Client: The site I am looking at has a tryptophan set among phenylalanines and charged residues on its helices. The target is a RelE/ParE family plasmid stabilization protein from Parabacteroides.

Target sequence: MRVIWQESVQCDIETAFLEGLARFGEKVAKRFFVHIWDYDSRLAAFPYMGKVECFLSGSSKEYRSLVVHNHYKLIYRVSEEEDTVYVVALWDTRRNPQDMDAGLSDDRE

Starting nanobody: QVQLQESGGGLVQAGGSLRLSCAASGQIFSRHRSGWFRQAPGKEREFVALIDWDGSGTYYADSVQGRFTISRDNAETTVYLQMNSLKPEDTAVYYCAALRFTRDSPDGITFYWGQGTQVTVSS

Computed backbone of the complex, before any changes:
Amino acid sequence: MRVIWQESVQCDIETAFLEGLARFGEKVAKRFFVHIWDYDSRLAAFPYMGKVECFLSGSSKEYRSLVVHNHYKLIYRVSEEEDTVYVVALWDTRRNPQDMDAGLSDDRE
Amino acid sequence: QVQLQESGGGLVQAGGSLRLSCAASGQIFSRHRSGWFRQAPGKEREFVALIDWDGSGTYYADSVQGRFTISRDNAETTVYLQMNSLKPEDTAVYYCAALRFTRDSPDGITFYWGQGTQVTVSS
């Protein structure tokens, strides 16, 4: 499937990178940024991997969510007609990333 | 491509002030965020400050928050770093940087670097 990231989501990811750069340094911020963008290929291959979020829709559209970081979810929908995944939000569930082992690669500290 | 030229570095006593300037040319400022990184001898490069391309957002490393102020001159495509209350640990080569987010995976981010200007803070 093709994956389209709405412009607002791209802006939010960029802002999260810049905030991470300021608070945690370049290495941590880059790892976060690459990690989030890796979901482009994952969603292309596995568009139904996220759980259904019935709560988010007052419309006919079925939204799904994926936890991608300890305080971020991606919100997205699948259009089978268009063979396309639409990523529509980066949702901040807000916890300090330094307080949580997010289960990312531990090869770096 | 963006070309960056720093100026304003020098020697200053602790507690003093300096103002760095970065002139940009080429594919100038229209969508690039601009800022400053620094590298002390024997250390890794570290982030100092960054400003959004429209000037609306500023970002500072915790170590300089409240002492350094980043600003820009839209008419002259110049970015400034006002450094106050300087400490010996601020001694480093300061690099002007511009960055551009690319939508094409997996590159993500492109950095453009100036040549660096030395800032030395004596005790």

Consultant: That is the target's Trp37, numbering each chain sequentially rather than by an antibody scheme. All structures here are modeled, and every verdict on binding is predicted from them, not measured. The reference is the best design so far, initially your starting nanobody.

Client: What does G108L do in CDR3?

Consultant: Predicted affinity is essentially unchanged. Glycine only grazes the target's Phe33, while leucine rests against Phe33 and Trp37. There is room for a side chain, but this added contact brings no evident benefit.

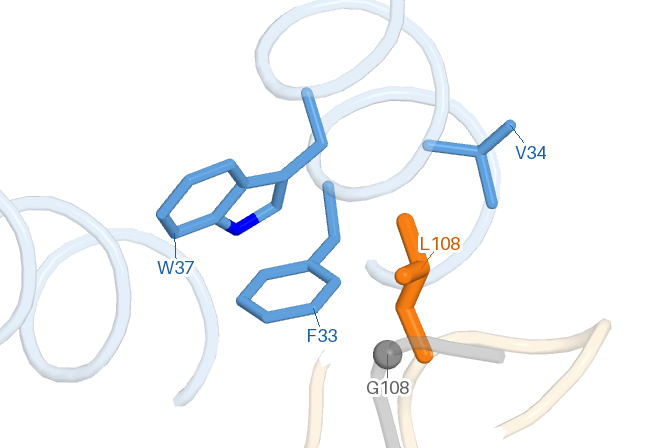
G108L near target Phe33, Val34 and Trp37, with the old side chain gray, the new one orange and target residues blue. The close-ups each come from a single predicted structure, whose polar contacts are dashed; a bond that most other predictions lack is treated as absent in the text.

Client: And F101H/G108N, both in CDR3?

Consultant: That is a far poorer predicted binder. The nanobody's Phe101 normally nestles against target Glu14, Phe17, Leu18 and Phe33, and this design has no reliable pose. Polar groups may suit that largely greasy patch badly, though the two substitutions cannot be separated.

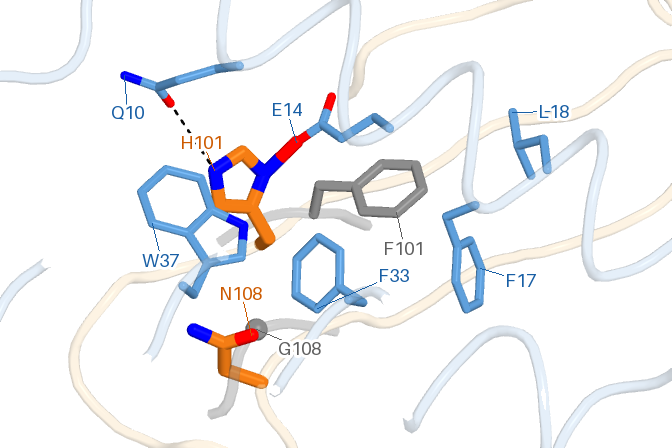
F101H/G108N with target Gln10, Glu14, Phe17, Leu18, Phe33 and Trp37.

Client: How about Y59E in CDR2?

Consultant: It is expected to reduce affinity. The tyrosine lies against target Leu18 and Glu19. Glutamate gives up that packing and brings a negative charge near Glu19, which probably repels it.

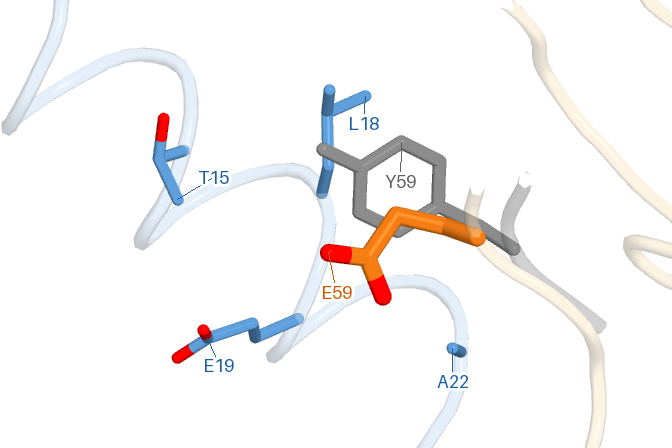
Y59E with target Thr15, Leu18, Glu19 and Ala22.

Client: What about R33N in CDR1?

Consultant: Predicted binding stays about level. The arginine forms a salt bridge with target Glu14 and leans on Leu18, whereas asparagine merely brushes Leu18. The bridge appears dispensable, perhaps because water competes well for those charges.

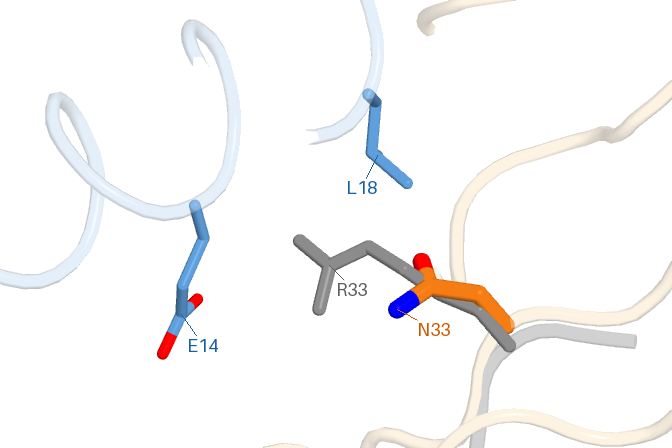
R33N with target Glu14 and Leu18.

Client: How does F101Y fare?

Consultant: It is expected to reduce affinity sharply. Tyrosine keeps target Glu14 and Phe33 but loses Phe17 and Leu18, and the nanobody's Leu50 also leaves Leu18. The added hydroxyl may be hard to accommodate against nonpolar side chains.

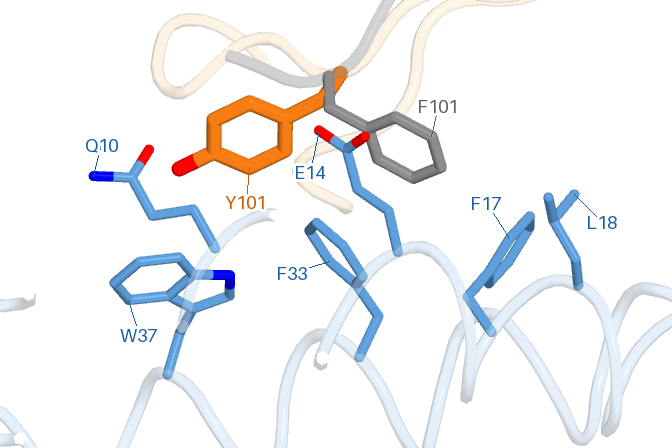
F101Y with target Gln10, Glu14, Phe17, Leu18, Phe33 and Trp37.

Client: And Y59I/F101R?

Consultant: The pair makes a much poorer predicted binder, with no trustworthy placement on the target. Both rings that covered target Leu18 are gone, and a charge replaces one. Either substitution could be responsible.

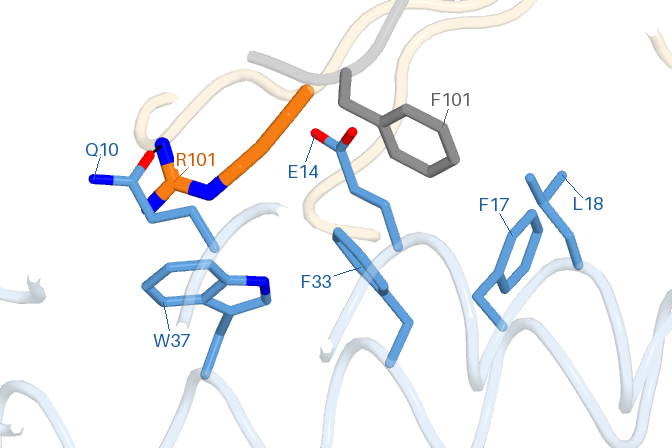
F101R, from this pair, with target Gln10, Glu14, Phe17, Leu18, Phe33 and Trp37.

Client: What happens with D52K/Y59M in CDR2?

Consultant: This is a poorer predicted binder. The nanobody's Asp52 just reaches target Leu18, and lysine finds no stable partner. Methionine keeps Leu18 but trades Glu19 for Ala22. A flexible chain may replace a flat ring imperfectly, but the lysine could also contribute.

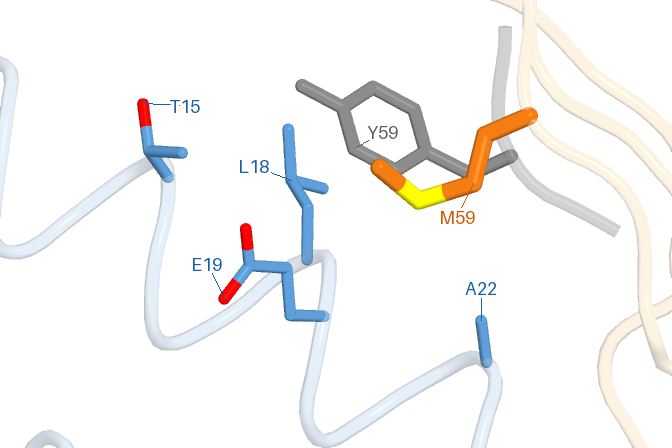
Y59M, from this pair, with target Thr15, Leu18, Glu19 and Ala22.

Client: What about F101K?

Consultant: Expect a large reduction in predicted affinity. The phenylalanine's packing gives way to an uncertain pose. Although target Glu14 is nearby, its charge apparently cannot make up for removing a ring from Phe17, Leu18 and Phe33.

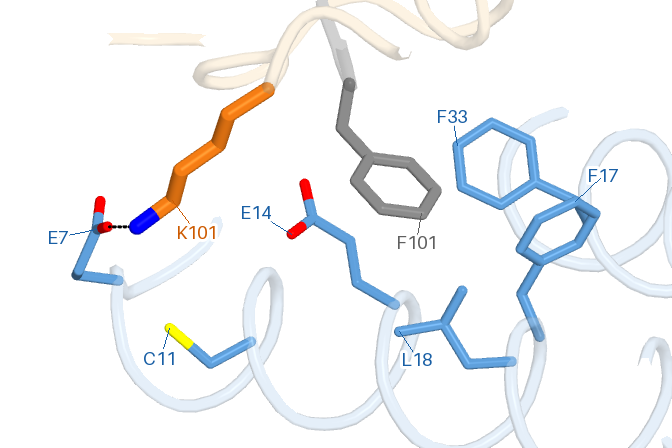
F101K with target Glu7, Cys11, Glu14, Phe17, Leu18 and Phe33.

Client: And F101N?

Consultant: It too is expected to reduce affinity, though less severely. The short, polar asparagine holds no lasting contact where phenylalanine filled the patch. A salt bridge appears between framework Glu44 and target Lys27, but whether that softens the loss is unclear.

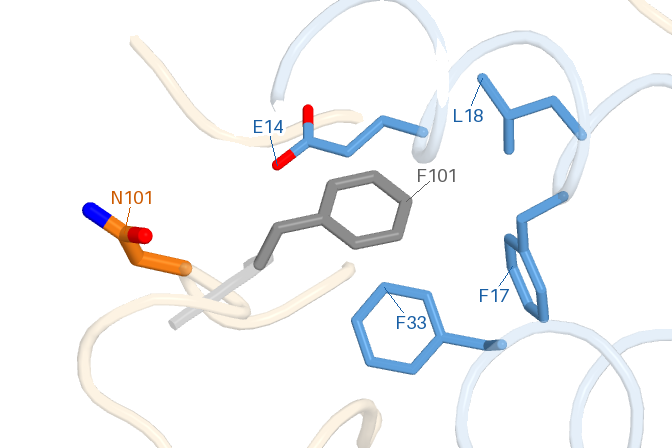
F101N with target Glu14, Phe17, Leu18 and Phe33.

Client: What does S34M/I109L give?

Consultant: There is no appreciable change in predicted affinity. Position 34 in CDR1 makes no steady contact with either side chain. In CDR3, leucine covers target Phe17 and Phe33 just as isoleucine does, and framework Phe37 gains contact with target Glu26. The starting nanobody remains the reference.

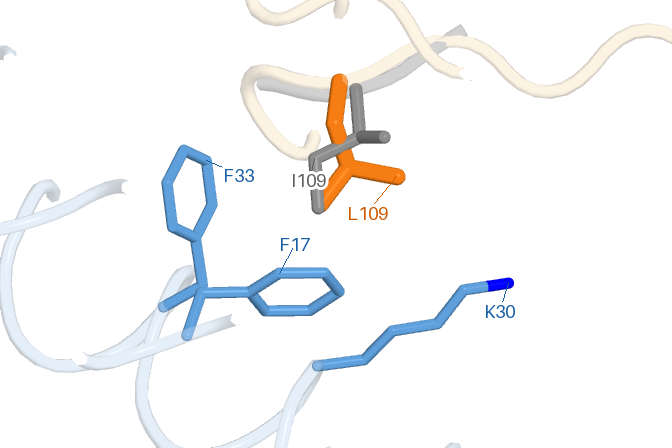
I109L, from this pair, with target Phe17, Lys30 and Phe33.

Client: How about F111W in CDR3?

Consultant: It is expected to enhance affinity. Phenylalanine only skims target Phe17, Glu26 and Lys30, while tryptophan settles against Phe17 and Leu21. The larger ring seems to reach the hydrophobic surface better, even though framework Phe37 loses its contact with Leu21. This design becomes the reference.

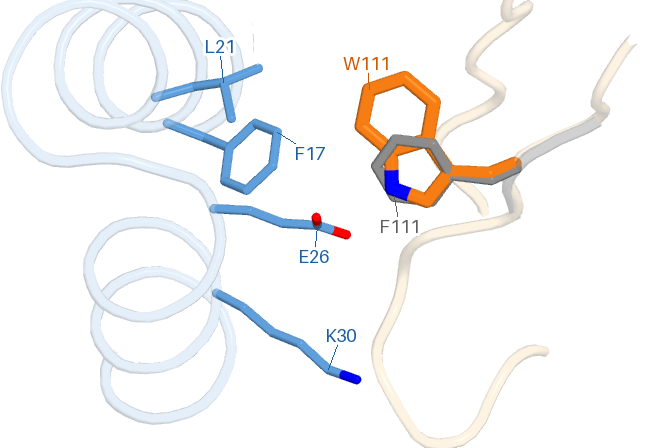
F111W with target Phe17, Leu21, Glu26 and Lys30.

Client: What if G108K/I109L is added to it?

Consultant: The result is a better predicted binder, and both substitutions carry forward into the new reference. Where glycine hardly met target Phe33, lysine lies along Phe33 and Trp37, while the nanobody's Leu109 retains Phe17 and Phe33. Lysine's hydrocarbon stem can pack against rings while its charged tip stays in water. That is plausible here, but neither substitution appears alone.

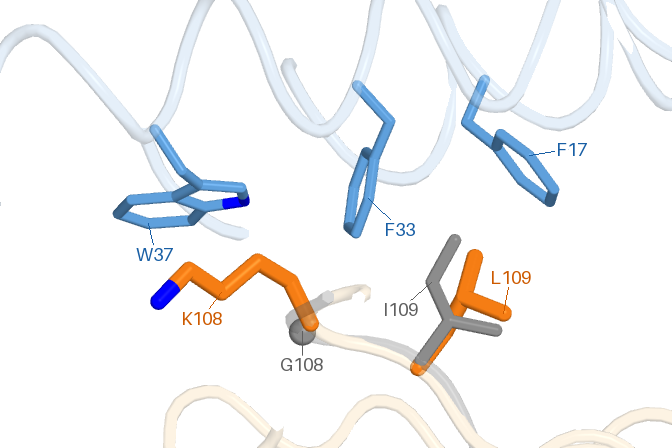
G108K/I109L with target Phe17, Phe33 and Trp37.

Client: And L50W/F101R?

Consultant: Predicted binding is far poorer, and no dependable pose emerges. Leu50 in CDR2 and Phe101 in CDR3 both normally touch target Leu18. Tryptophan might crowd that spot, but losing the phenylalanine could suffice, given the single substitutions there.

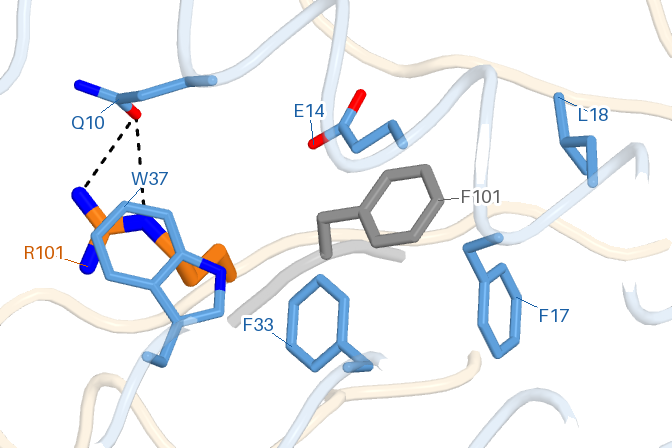
F101R, from this pair, with target Gln10, Glu14, Phe17, Leu18, Phe33 and Trp37.

Client: What about R33I?

Consultant: It is expected to reduce affinity greatly. Arginine's contacts with target Glu14 and Leu18 give way to an unresolved pose. Since asparagine was tolerated on the starting nanobody, the missing salt bridge is an unconvincing explanation. Isoleucine's branching might disturb the loop, but the contacts do not settle it.

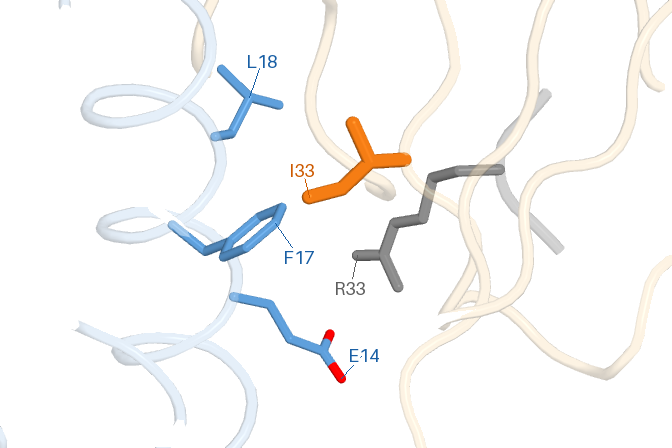
R33I with target Glu14, Phe17 and Leu18.

Client: How does G57R in CDR2 compare?

Consultant: Predicted affinity is about the same, so the reference stands. Glycine has no regular partner, and arginine adds a hydrogen bond to target Thr15. That bond may only repay the cost of immobilizing a long side chain.

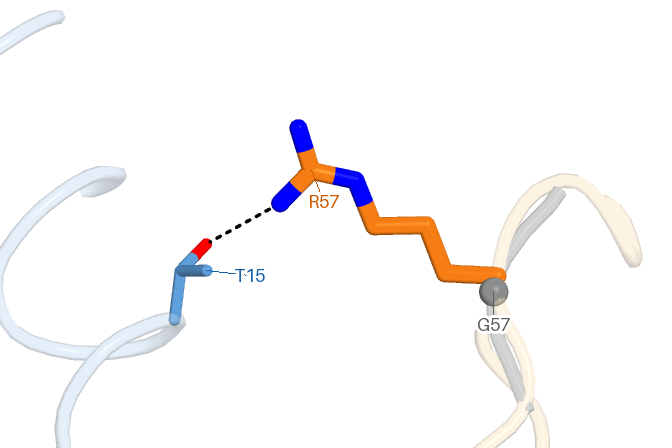
G57R with target Thr15.

Client: And R33Y/L109I?

Consultant: This is neither a better nor a poorer predicted binder. Tyrosine keeps target Leu18 without the Glu14 bridge, and isoleucine still covers Phe17 and Phe33. Elsewhere, the nanobody's Arg103 leaves target Trp37 and Asp40 to pair with Glu7. Its Phe37 regains Leu21, its Leu50 loses Leu18, and its Arg45 approaches the like-charged Lys30. These shifts may cancel out, and the reference is kept.

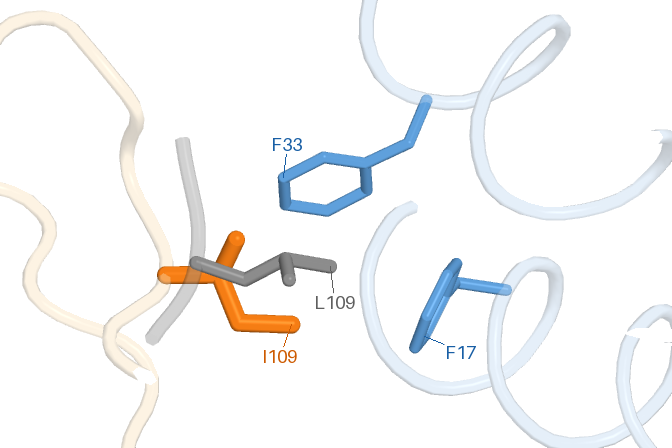
L109I, from this pair, with target Phe17 and Phe33.

Client: What does Y59T do?

Consultant: It makes a much poorer predicted binder. Threonine touches target Cys11 instead of Leu18 and Glu19, in a shifted pose. The nanobody's Leu50 loses Leu18, and its Asp107 loses a salt bridge with Lys30. The tyrosine's broad ring may help keep the whole nanobody in register.

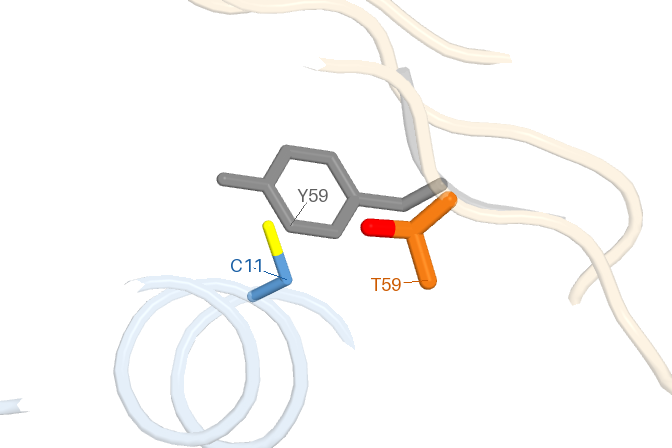
Y59T with target Cys11, the old binder overlaid on the new pose.

Client: What about F101Y on the current reference?

Consultant: Again, it is expected to reduce affinity markedly. Tyrosine meets only target Gln10, abandoning Glu14, Phe17, Leu18 and Phe33, and the nanobody's Trp111 comes off Leu21. The other CDR3 substitutions apparently do not make the hydroxyl acceptable.

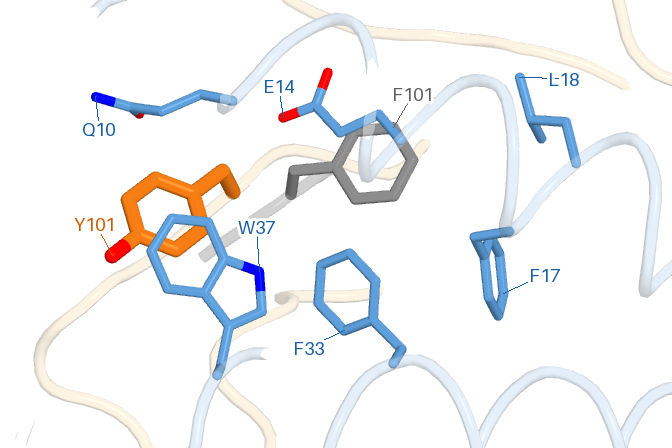
F101Y with target Gln10, Glu14, Phe17, Leu18, Phe33 and Trp37.

Client: And D107I in CDR3?

Consultant: That design is a poorer predicted binder. Aspartate packs against target Lys30 and pairs with its charge, whereas isoleucine sits by Gln10 and Trp37. The nanobody's Lys108 loses Phe33, its Arg103 exchanges Trp37 and Asp40 for Glu7, and its Phe37 regains Leu21. The aspartate may therefore help position the loop.

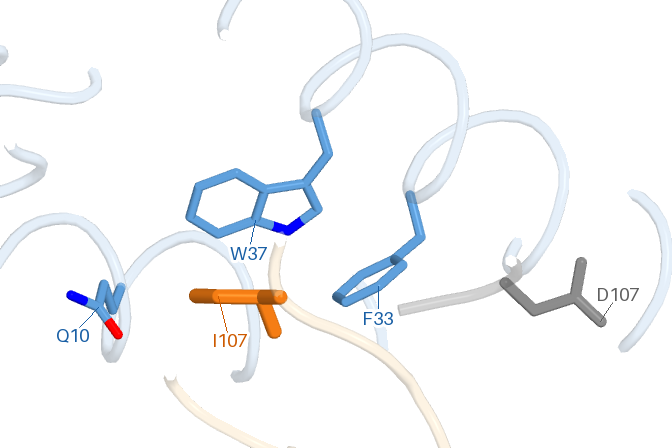
D107I with target Gln10, Phe33 and Trp37, the old binder overlaid on the new pose.

Client: Which design comes out best overall?

Consultant: G108K/I109L/F111W, a better predicted binder than the start, although its modeled interface is only moderately certain.

Its sequence: QVQLQESGGGLVQAGGSLRLSCAASGQIFSRHRSGWFRQAPGKEREFVALIDWDGSGTYYADSVQGRFTISRDNAETTVYLQMNSLKPEDTAVYYCAALRFTRDSPDKLTWYWGQGTQVTVSS

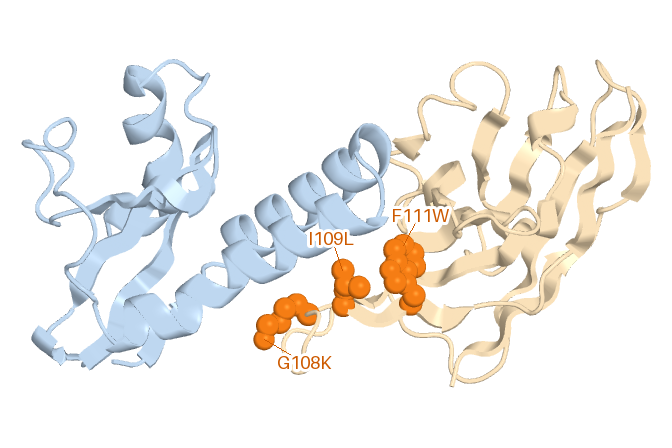
The whole final complex, with the target pale blue, the binder pale orange and side chains that differ from the start as orange spheres.

Client: So what does this target want from a binder?

Consultant: The predictions favor close coverage of its hydrophobic Phe17, Leu18, Leu21 and Phe33. On the nanobody, that means phenylalanine at 101, tyrosine at 59 and tryptophan at 111, with leucine or isoleucine at 109. They also favor Asp107 facing target Lys30 and, as part of a pair with Leu109, Lys108 along target Phe33 and Trp37.

Binder position 33 seems not to need its salt bridge, and an extra hydrogen bond from 57 offers no predicted gain. The models argue against polar or charged groups at 101, even tyrosine's hydroxyl, as well as an acidic or small residue at 59 and isoleucine at 33 or 107.